Interviewer: What is the starting design, and how does it sit on large ribosomal subunit protein bL25 from Saprospirales?

The target sequence is: MEIIALQGRRKENSGKVEATKIRRNGQVPAIMYKSGGSEPIQFTLDATEIRPLIFTPKFKMAEITVNGTTHKCIVKDIQFHPVSEAVLHIDFLELVPGIKFKATVPLRFAGQAPGVKAGGKFIPRMRSVNILTTPDKVVDEINADISAMDLGSTLRIRDISGVDGVEITNPAAVPIASIEIPRALKAGK

The 65-residue minibinder starts as: GRRTEWEETQEFMFRFFEEEEEYRRRNYGDYEEMSEEQRERFYREMRERFRRRFREFLRRLHEER

Predicted starting complex, target first:
């Protein structure tokens, strides 16, 4: 599990065009919510330092220090400028021990499919899954075993082996991978 | 269920980098066997593909919303 350490500056001013002024100074406005509904924390982050947390193939957490206090959190939501692609705003969720939170993590496929050995084509349908878990049980990826997939097989969310303390919240019937039969094999090769 | 902009972005990132890793192995082989020139060319081209695809991704995302 990777954790990105960030330094946040508490926001002293509110209102008007404060967000535009923050962005001109190379900062990104952010807000951190707590599970349980405590008052959120408003702060700013260096626009360059946040990039490894956003533009990444991995699930990562952040440890953000604001006013001398360090908070363990995840990105909850983000806003991009549609033209410049700049990060306009970030919502964080502070992780509270024993309190469940939602996250999106990579979906990896493990094993060797008999259908691929027989000449079929492995088609991944999804690259991520949604999980509900606690901070002490969170995993940075979910693995789906493809070892039972023959020609024409479809693997679905319900076929993923459970992880203790982690609930996959995607609908059970959603396909995650399939083995396509190539045209040559359909012709009775 | 409507996915947040961040959830869509995570799916894009996981997909893009996995597909790039597959492309690299297919066209260049193992990273350790690549010359420095091949590594620089691959990553320069990957950054250009990322810019183009991410811009398109954001355009589609905002049109659907």
């Amino acid at each position: 599990m990777e954790i990105i350490a960030l330094q946040g500056r508490r926001k002293e001013n509110s209102g008007k065009v404060e967000a535009t002024k923050i962005r001109r100074n190379g900062q990104v406005p952010a807000i951190m919510y707590k599970s349980g509904g405590s008052e959120p924390i408003q702060f700013t982050l260096d626009a360059t330092e946040i990039r490894p947390l956003i533009f990444t193939p991995k699930f990562k957490m952040a440890e953000i220090t604001v006013n001398g206090t360090t908070h363990k959190c995840i990105v909850k939501d983000i806003q991009f400028h549609p033209v410049s692609e700049a990060v306009l705003h970030i919502d964080f969720l502070e992780l509270v021990p024993g309190i469940k939170f939602k996250a999106t993590v990579p979906l990896r496929f493990a094993g060797q499919a008999p259908g691929v050995k027989a000449g079929g084509k492995f088609i991944p349908r999804m690259r991520s899954v949604n999980i509900l878990t606690t901070p002490d049980k969170v995993v940075d990826e979910i693995n789906a075993d493809i070892s039972a997939m023959d020609l024409g097989s479809t693997l679905r969310i319900r076929d993923i082996s459970g992880v203790d303390g982690v609930e996959i919240t995607n609908p059970a019937a959603v396909p995650i991978a399939s083995i396509e039969i190539p045209r040559a094999l359909k012709a009775g090769k | 269920g409507r996915r947040t902009e961040w959830e869509e972005t995570q799916e894009f990132m996981f997909r893009f980098f996995e597909e790039e890793e597959e492309y690299r192995r297919r066209n260049y082989g193992d990273y350790e066997e690549m010359s420095e020139e091949q590594r620089e060319r691959f990553y320069r081209e990957m950054r250009e593909r990322f810019r183009r695809r991410f811009r398109e991704f954001l355009r589609r995302l905002h049109e659907e919303r």

Designer: It uses two helices. On the first, Trp6 lies against target residues including Ile54, Val75 and Ile78, and Phe14 against Pro57 and Pro106. On the second, Phe54 and Leu58 meet target Phe80. All structures and changes in binding here are predictions, not measurements. Each mutant is built on, and compared with, the best design so far, called the reference.

Interviewer: What does E7R do in the first helix?

Designer: Computed binding goes down. Glu7 only grazes target Thr104 and Asn130. Arginine rests against Thr104, but binder Gln10 loses its packing there and Glu5 lets go of target Phe80, which may outweigh the gain.

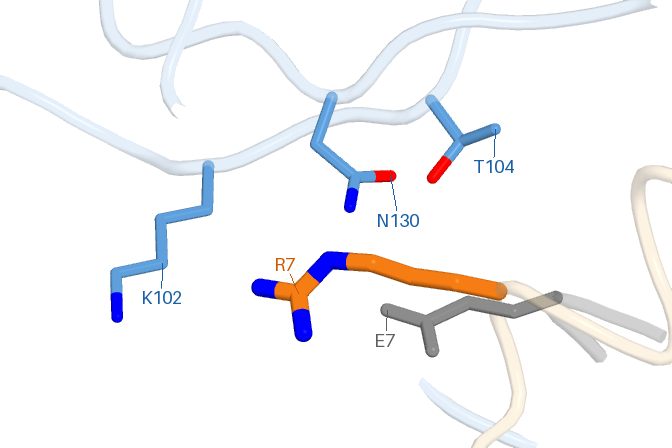
E7R is shown with the old side chain gray, the new one orange, and target Lys102, Thr104 and Asn130 blue. Throughout, dashed lines are the polar contacts of just the one model drawn; only those that persist from model to model count as bonds in the text.

Interviewer: And E5Y/E18V/L58E?

Designer: This mutant is predicted to bind far more weakly, with no reliable placement. In the reference, binder Glu5 and Leu58 touch target Phe80, and Glu18 pairs with target Arg108. Removing that salt bridge or putting charge beside the ring could hurt, but the effects cannot be separated.

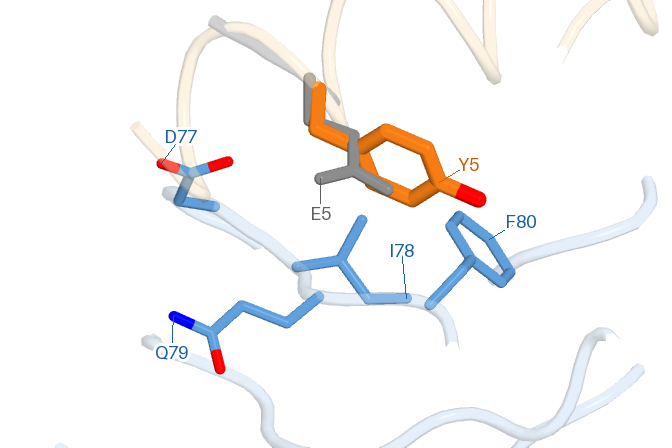
E5Y is overlaid on the reference pose beside target Asp77, Ile78, Gln79 and Phe80.

Interviewer: What about E7S?

Designer: It is predicted to be neutral. Serine, like glutamate, only skims target Thr104 and Asn130. Binder Glu5 again loses target Phe80, so that loss alone is unlikely to explain the arginine result.

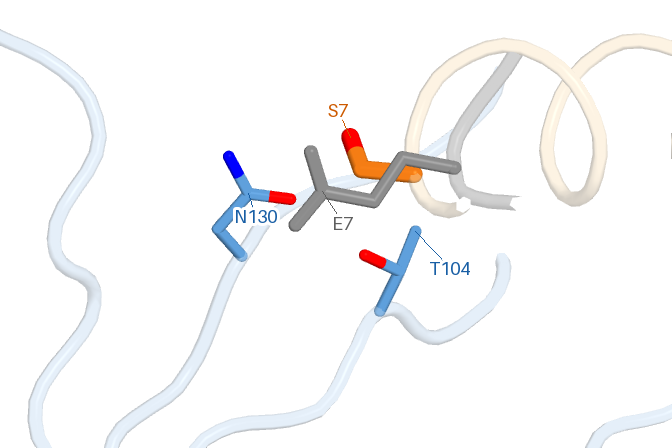
E7S appears with target Thr104 and Asn130.

Interviewer: How does the charge reversal R15E fare?

Designer: Computed binding is about unchanged. Both side chains lie against target Arg127 from the first helix. Glutamate removes a pairing of positive charges, yet that brings no clear benefit.

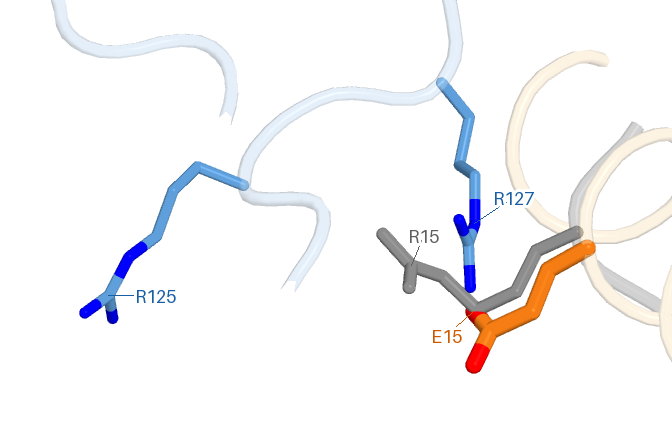
R15E is drawn near target Arg125 and Arg127.

Interviewer: What happens with M13W?

Designer: The modelled interface deteriorates sharply, and no dependable pose emerges. Met13, on the first helix, sits against target Phe55. A rigid, bulky indole probably cannot fit where the flexible methionine does.

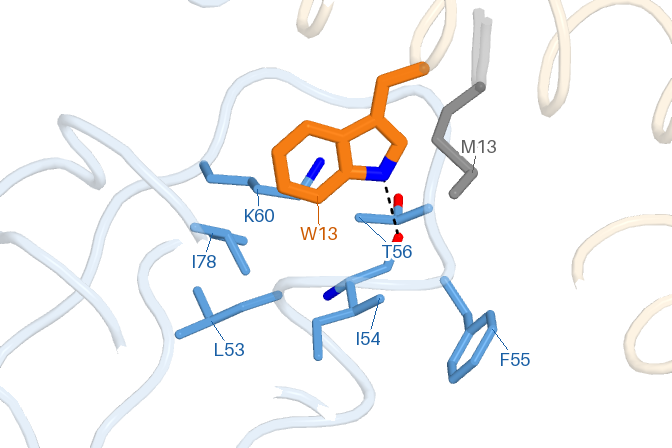
M13W is shown among target residues including Ile54, Phe55 and Ile78.

Interviewer: And F54Y, in the second helix?

Designer: It is predicted to be deleterious. Binder Phe54 touches target Phe55, Phe80 and Glu85, whereas tyrosine keeps only Phe80 and the binder shifts. The added hydroxyl may be hard to accommodate between those rings.

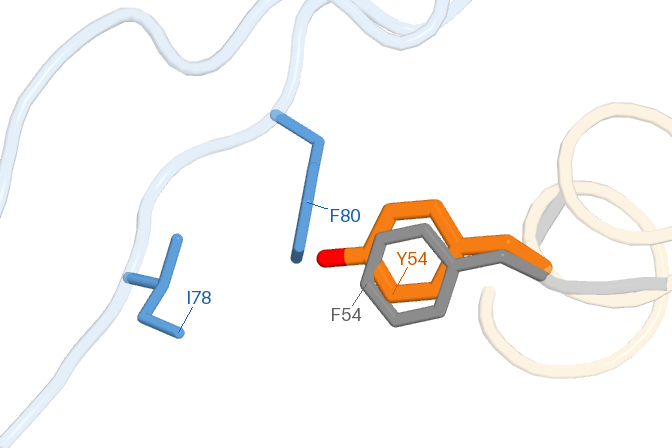
F54Y appears with target Ile78 and Phe80, with the old binder overlaid on the new pose.

Interviewer: What comes of Q10L/F14A/E18K?

Designer: Computed binding falls steeply, leaving the pose uncertain. In the reference, Gln10 hydrogen-bonds to the backbone of target Thr104, Phe14 spans a patch around target Pro57, Val105 and Pro106, and Glu18 pairs with target Arg108. Leucine cannot make that side-chain bond, alanine lacks the ring, and lysine reverses the charge, so any could contribute.

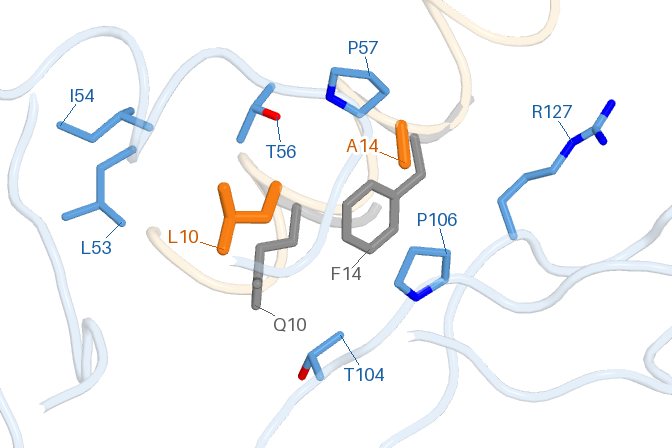
F14A and Q10L are overlaid on the reference pose near target Pro57, Thr104, Pro106 and Arg127.

Interviewer: What about L58D?

Designer: It is predicted to bind much more weakly, without a convincing placement. Binder Leu58 covers target Phe80 and Glu85. Aspartate would remove hydrophobic surface and bring one acid near another, which suggests that L58E could have contributed to the earlier loss.

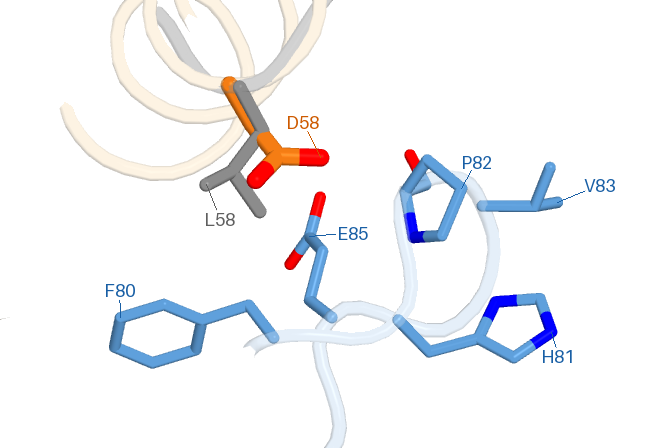
L58D is overlaid on the reference pose by target Phe80, Pro82 and Glu85.

Interviewer: And F14M/F17L/L58F, which are all hydrophobic exchanges?

Designer: Together they are predicted to be strongly deleterious, and the pose is unresolved. In the reference, binder Phe14 and Phe17 both meet target Pro57, while Leu58 meets target Phe80. Aromatic rings often stack well on proline, so shape may matter beyond greasiness, though no single replacement can be blamed.

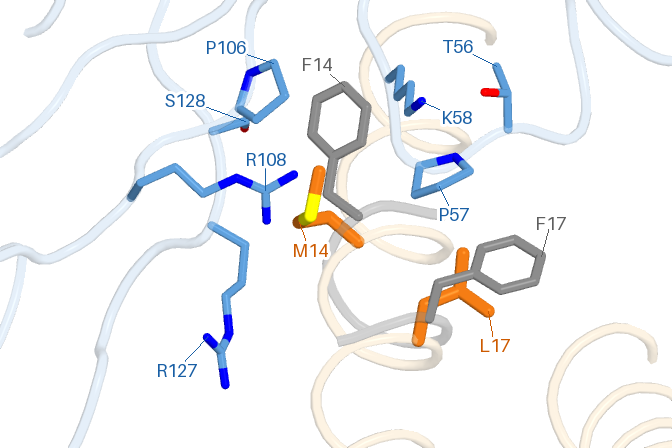
F14M and F17L are overlaid on the reference pose near target Thr56, Pro57 and Pro106.

Interviewer: What does T9S do?

Designer: The modelled interface holds level. Without threonine's methyl group, this first-helix position scarcely reaches target Phe80. Binder Trp6 now touches that ring, perhaps compensating.

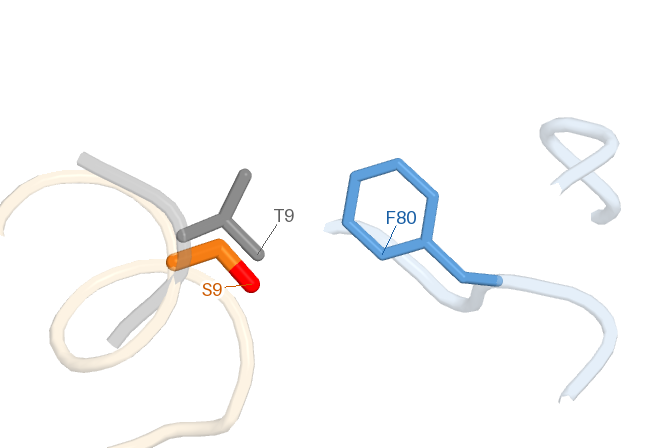
T9S is shown beside target Phe80.

Interviewer: And L58I?

Designer: It is predicted to bind about as tightly. Isoleucine keeps target Phe80 and Glu85 and adds Pro82, so a similarly sized aliphatic side chain seems acceptable. The starting design remains the reference.

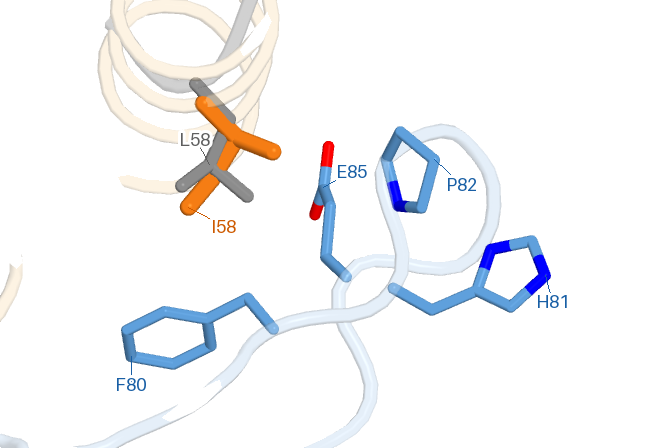
L58I appears with target Phe80, His81, Pro82 and Glu85.

Interviewer: How about R15D/E18A/H62F?

Designer: This mutant is predicted to bind more tightly and becomes the reference. Asp15 and Ala18 still touch target Arg127, but the like-charge pairing is gone, as is Glu18's salt bridge to target Arg108. On the second helix, Phe62 takes over histidine's contact with target Pro82. Less repulsion and a greasier ring may help, although R15E alone is neutral and none of these replacements is isolated.

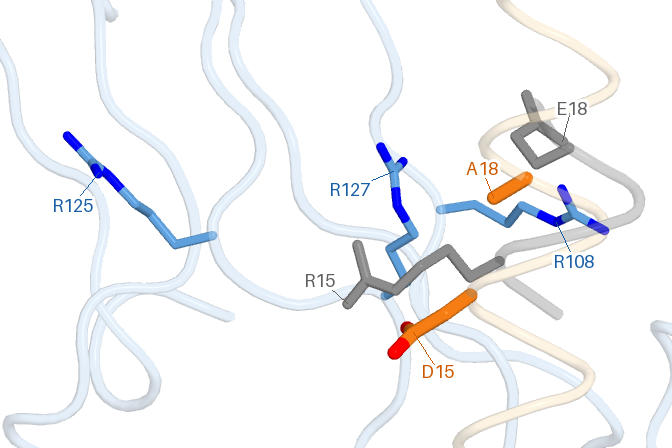
R15D and E18A are drawn with target Arg108, Arg125 and Arg127.

Interviewer: What does F17R/E21K/E22R do on that background?

Designer: Computed binding drops heavily, with no trustworthy pose. The reference has Phe17 against target Thr56 and Pro57, while Glu21 and Glu22 form salt bridges with target Arg108 and Arg127, respectively. The first helix thus loses a ring and presents positive charges to a basic surface, which plausibly repels it.

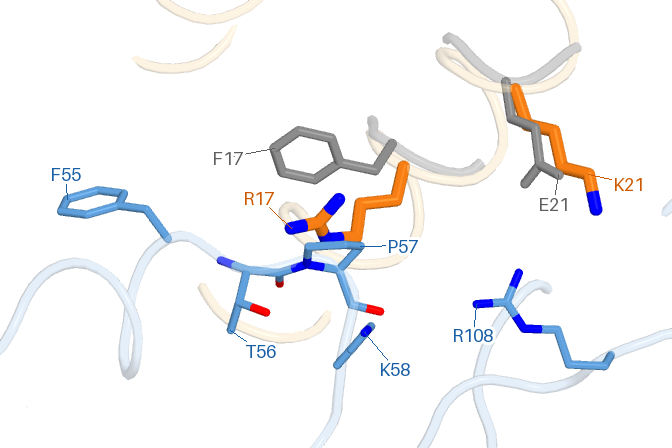
F17R and E21K are overlaid on the reference pose near target Thr56, Pro57 and Arg108.

Interviewer: And R55E?

Designer: The modelled interface deteriorates. Arg55, on the binder's second helix, forms a salt bridge with target Glu85. Glutamate puts two negative charges together, probably turning attraction into repulsion.

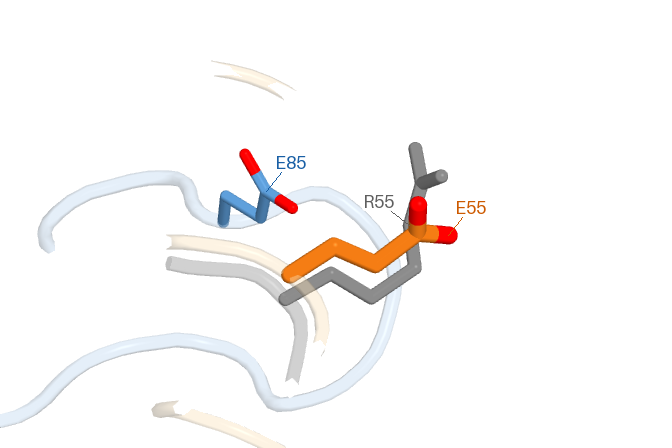
R55E is shown with target Glu85.

Interviewer: What about E5M?

Designer: It is predicted to be beneficial and is carried forward. Early in the first helix, Glu5 hydrogen-bonds to the backbone of target Phe80. Methionine gives that up, keeps its own backbone bond to target Asp77, and lies along Ile78, Gln79 and Phe80. Nonpolar packing on this target strand appears to be worth more than the lost bond.

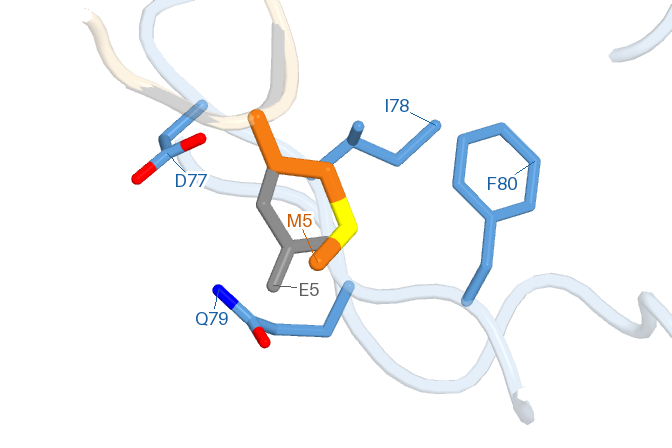
E5M appears alongside target Asp77, Ile78, Gln79 and Phe80.

Interviewer: How does R47D fare?

Designer: Computed binding stays about the same, and the reference stands. Neither side chain at this second-helix position keeps a contact with the target, which probably explains the indifference.

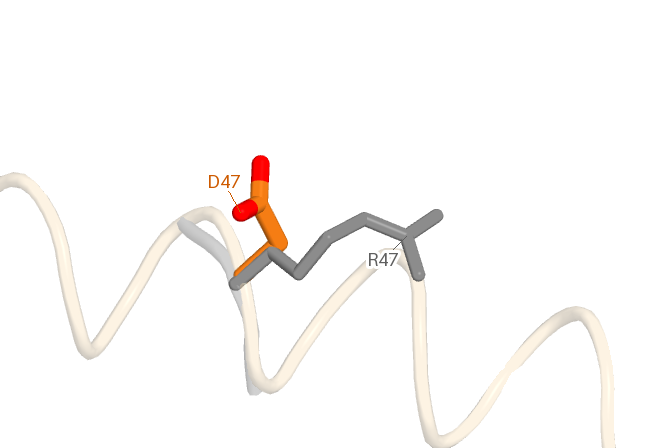
R47D is shown with no target residue near enough to draw.

Interviewer: And M5R/E19L/F54L?

Designer: It is predicted to bind far more weakly. Arg5 keeps the backbone bond to target Asp77 but loses methionine's packing along the strand. Binder Leu54 retains target Phe55 but not Phe80 or Glu85, while position 19 hardly reaches target Arg127 either way. The packing losses are the likelier causes, and a new salt bridge from binder Asp15 to Arg127 does not rescue the mutant.

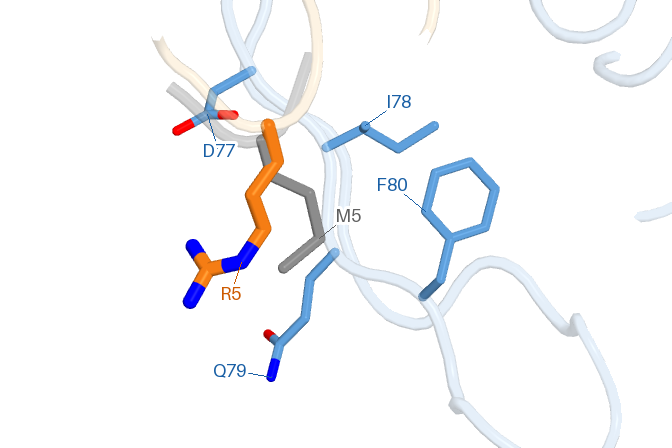
M5R is drawn beside target Asp77, Ile78, Gln79 and Phe80.

Interviewer: What happens with M5L/W6E/M13F?

Designer: The modelled interface deteriorates severely, and the binder cannot be placed with confidence. In the reference, Trp6 covers target Ile54 and Val75 through Ile78, and hydrogen-bonds to the Val75 backbone. Glutamate would sacrifice that broad surface and sit near target Asp77. That is a plausible cause, but replacing the methionines on the strand and on target Phe55 may also matter.

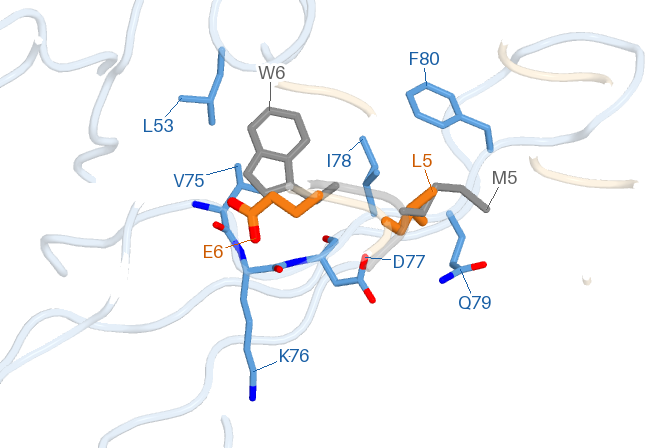
W6E and M5L are overlaid on the reference pose by target Val75, Asp77, Ile78 and Phe80.

Interviewer: Which design comes out best overall?

Designer: The one carrying E5M/R15D/E18A/H62F, which has a confidently modelled interface and is predicted to bind far more tightly than the start.

Its sequence is: GRRTMWEETQEFMFDFFAEEEEYRRRNYGDYEEMSEEQRERFYREMRERFRRRFREFLRRLFEER

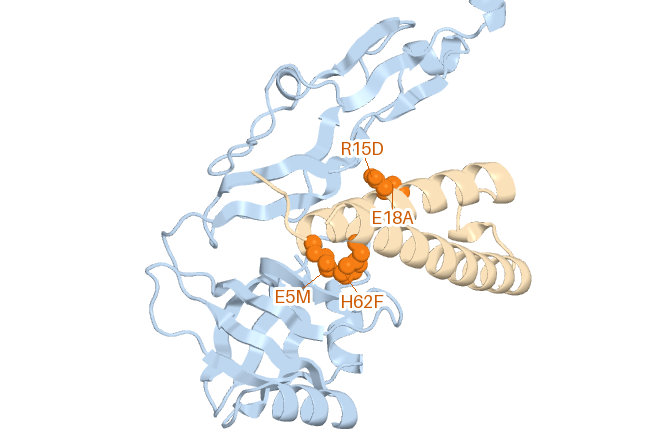
The whole final complex has the target pale blue, the binder pale orange, and side chains that differ from the start as orange spheres.

Interviewer: So what does this target want from a binder?

Designer: The predictions favor a closely fitted hydrophobic face. On the first helix, that means Met5 and Trp6 along the target strand from Val75 to Phe80, flexible Met13 on target Phe55, and Phe14 and Phe17 around target Pro57. On the second, it means Phe54 and leucine or isoleucine at 58 against target Phe80, with Phe62 on target Pro82. Around that face, they favor Arg55 opposite target Glu85, and acidic residues at 21 and 22 toward the target's arginines. Support for positions 6, 14, 17, 21, 22 and 62 comes only from contacts and combined replacements. The predictions argue against arginine at 7, tryptophan at 13, tyrosine at 54, and acidic side chains at 55 or 58.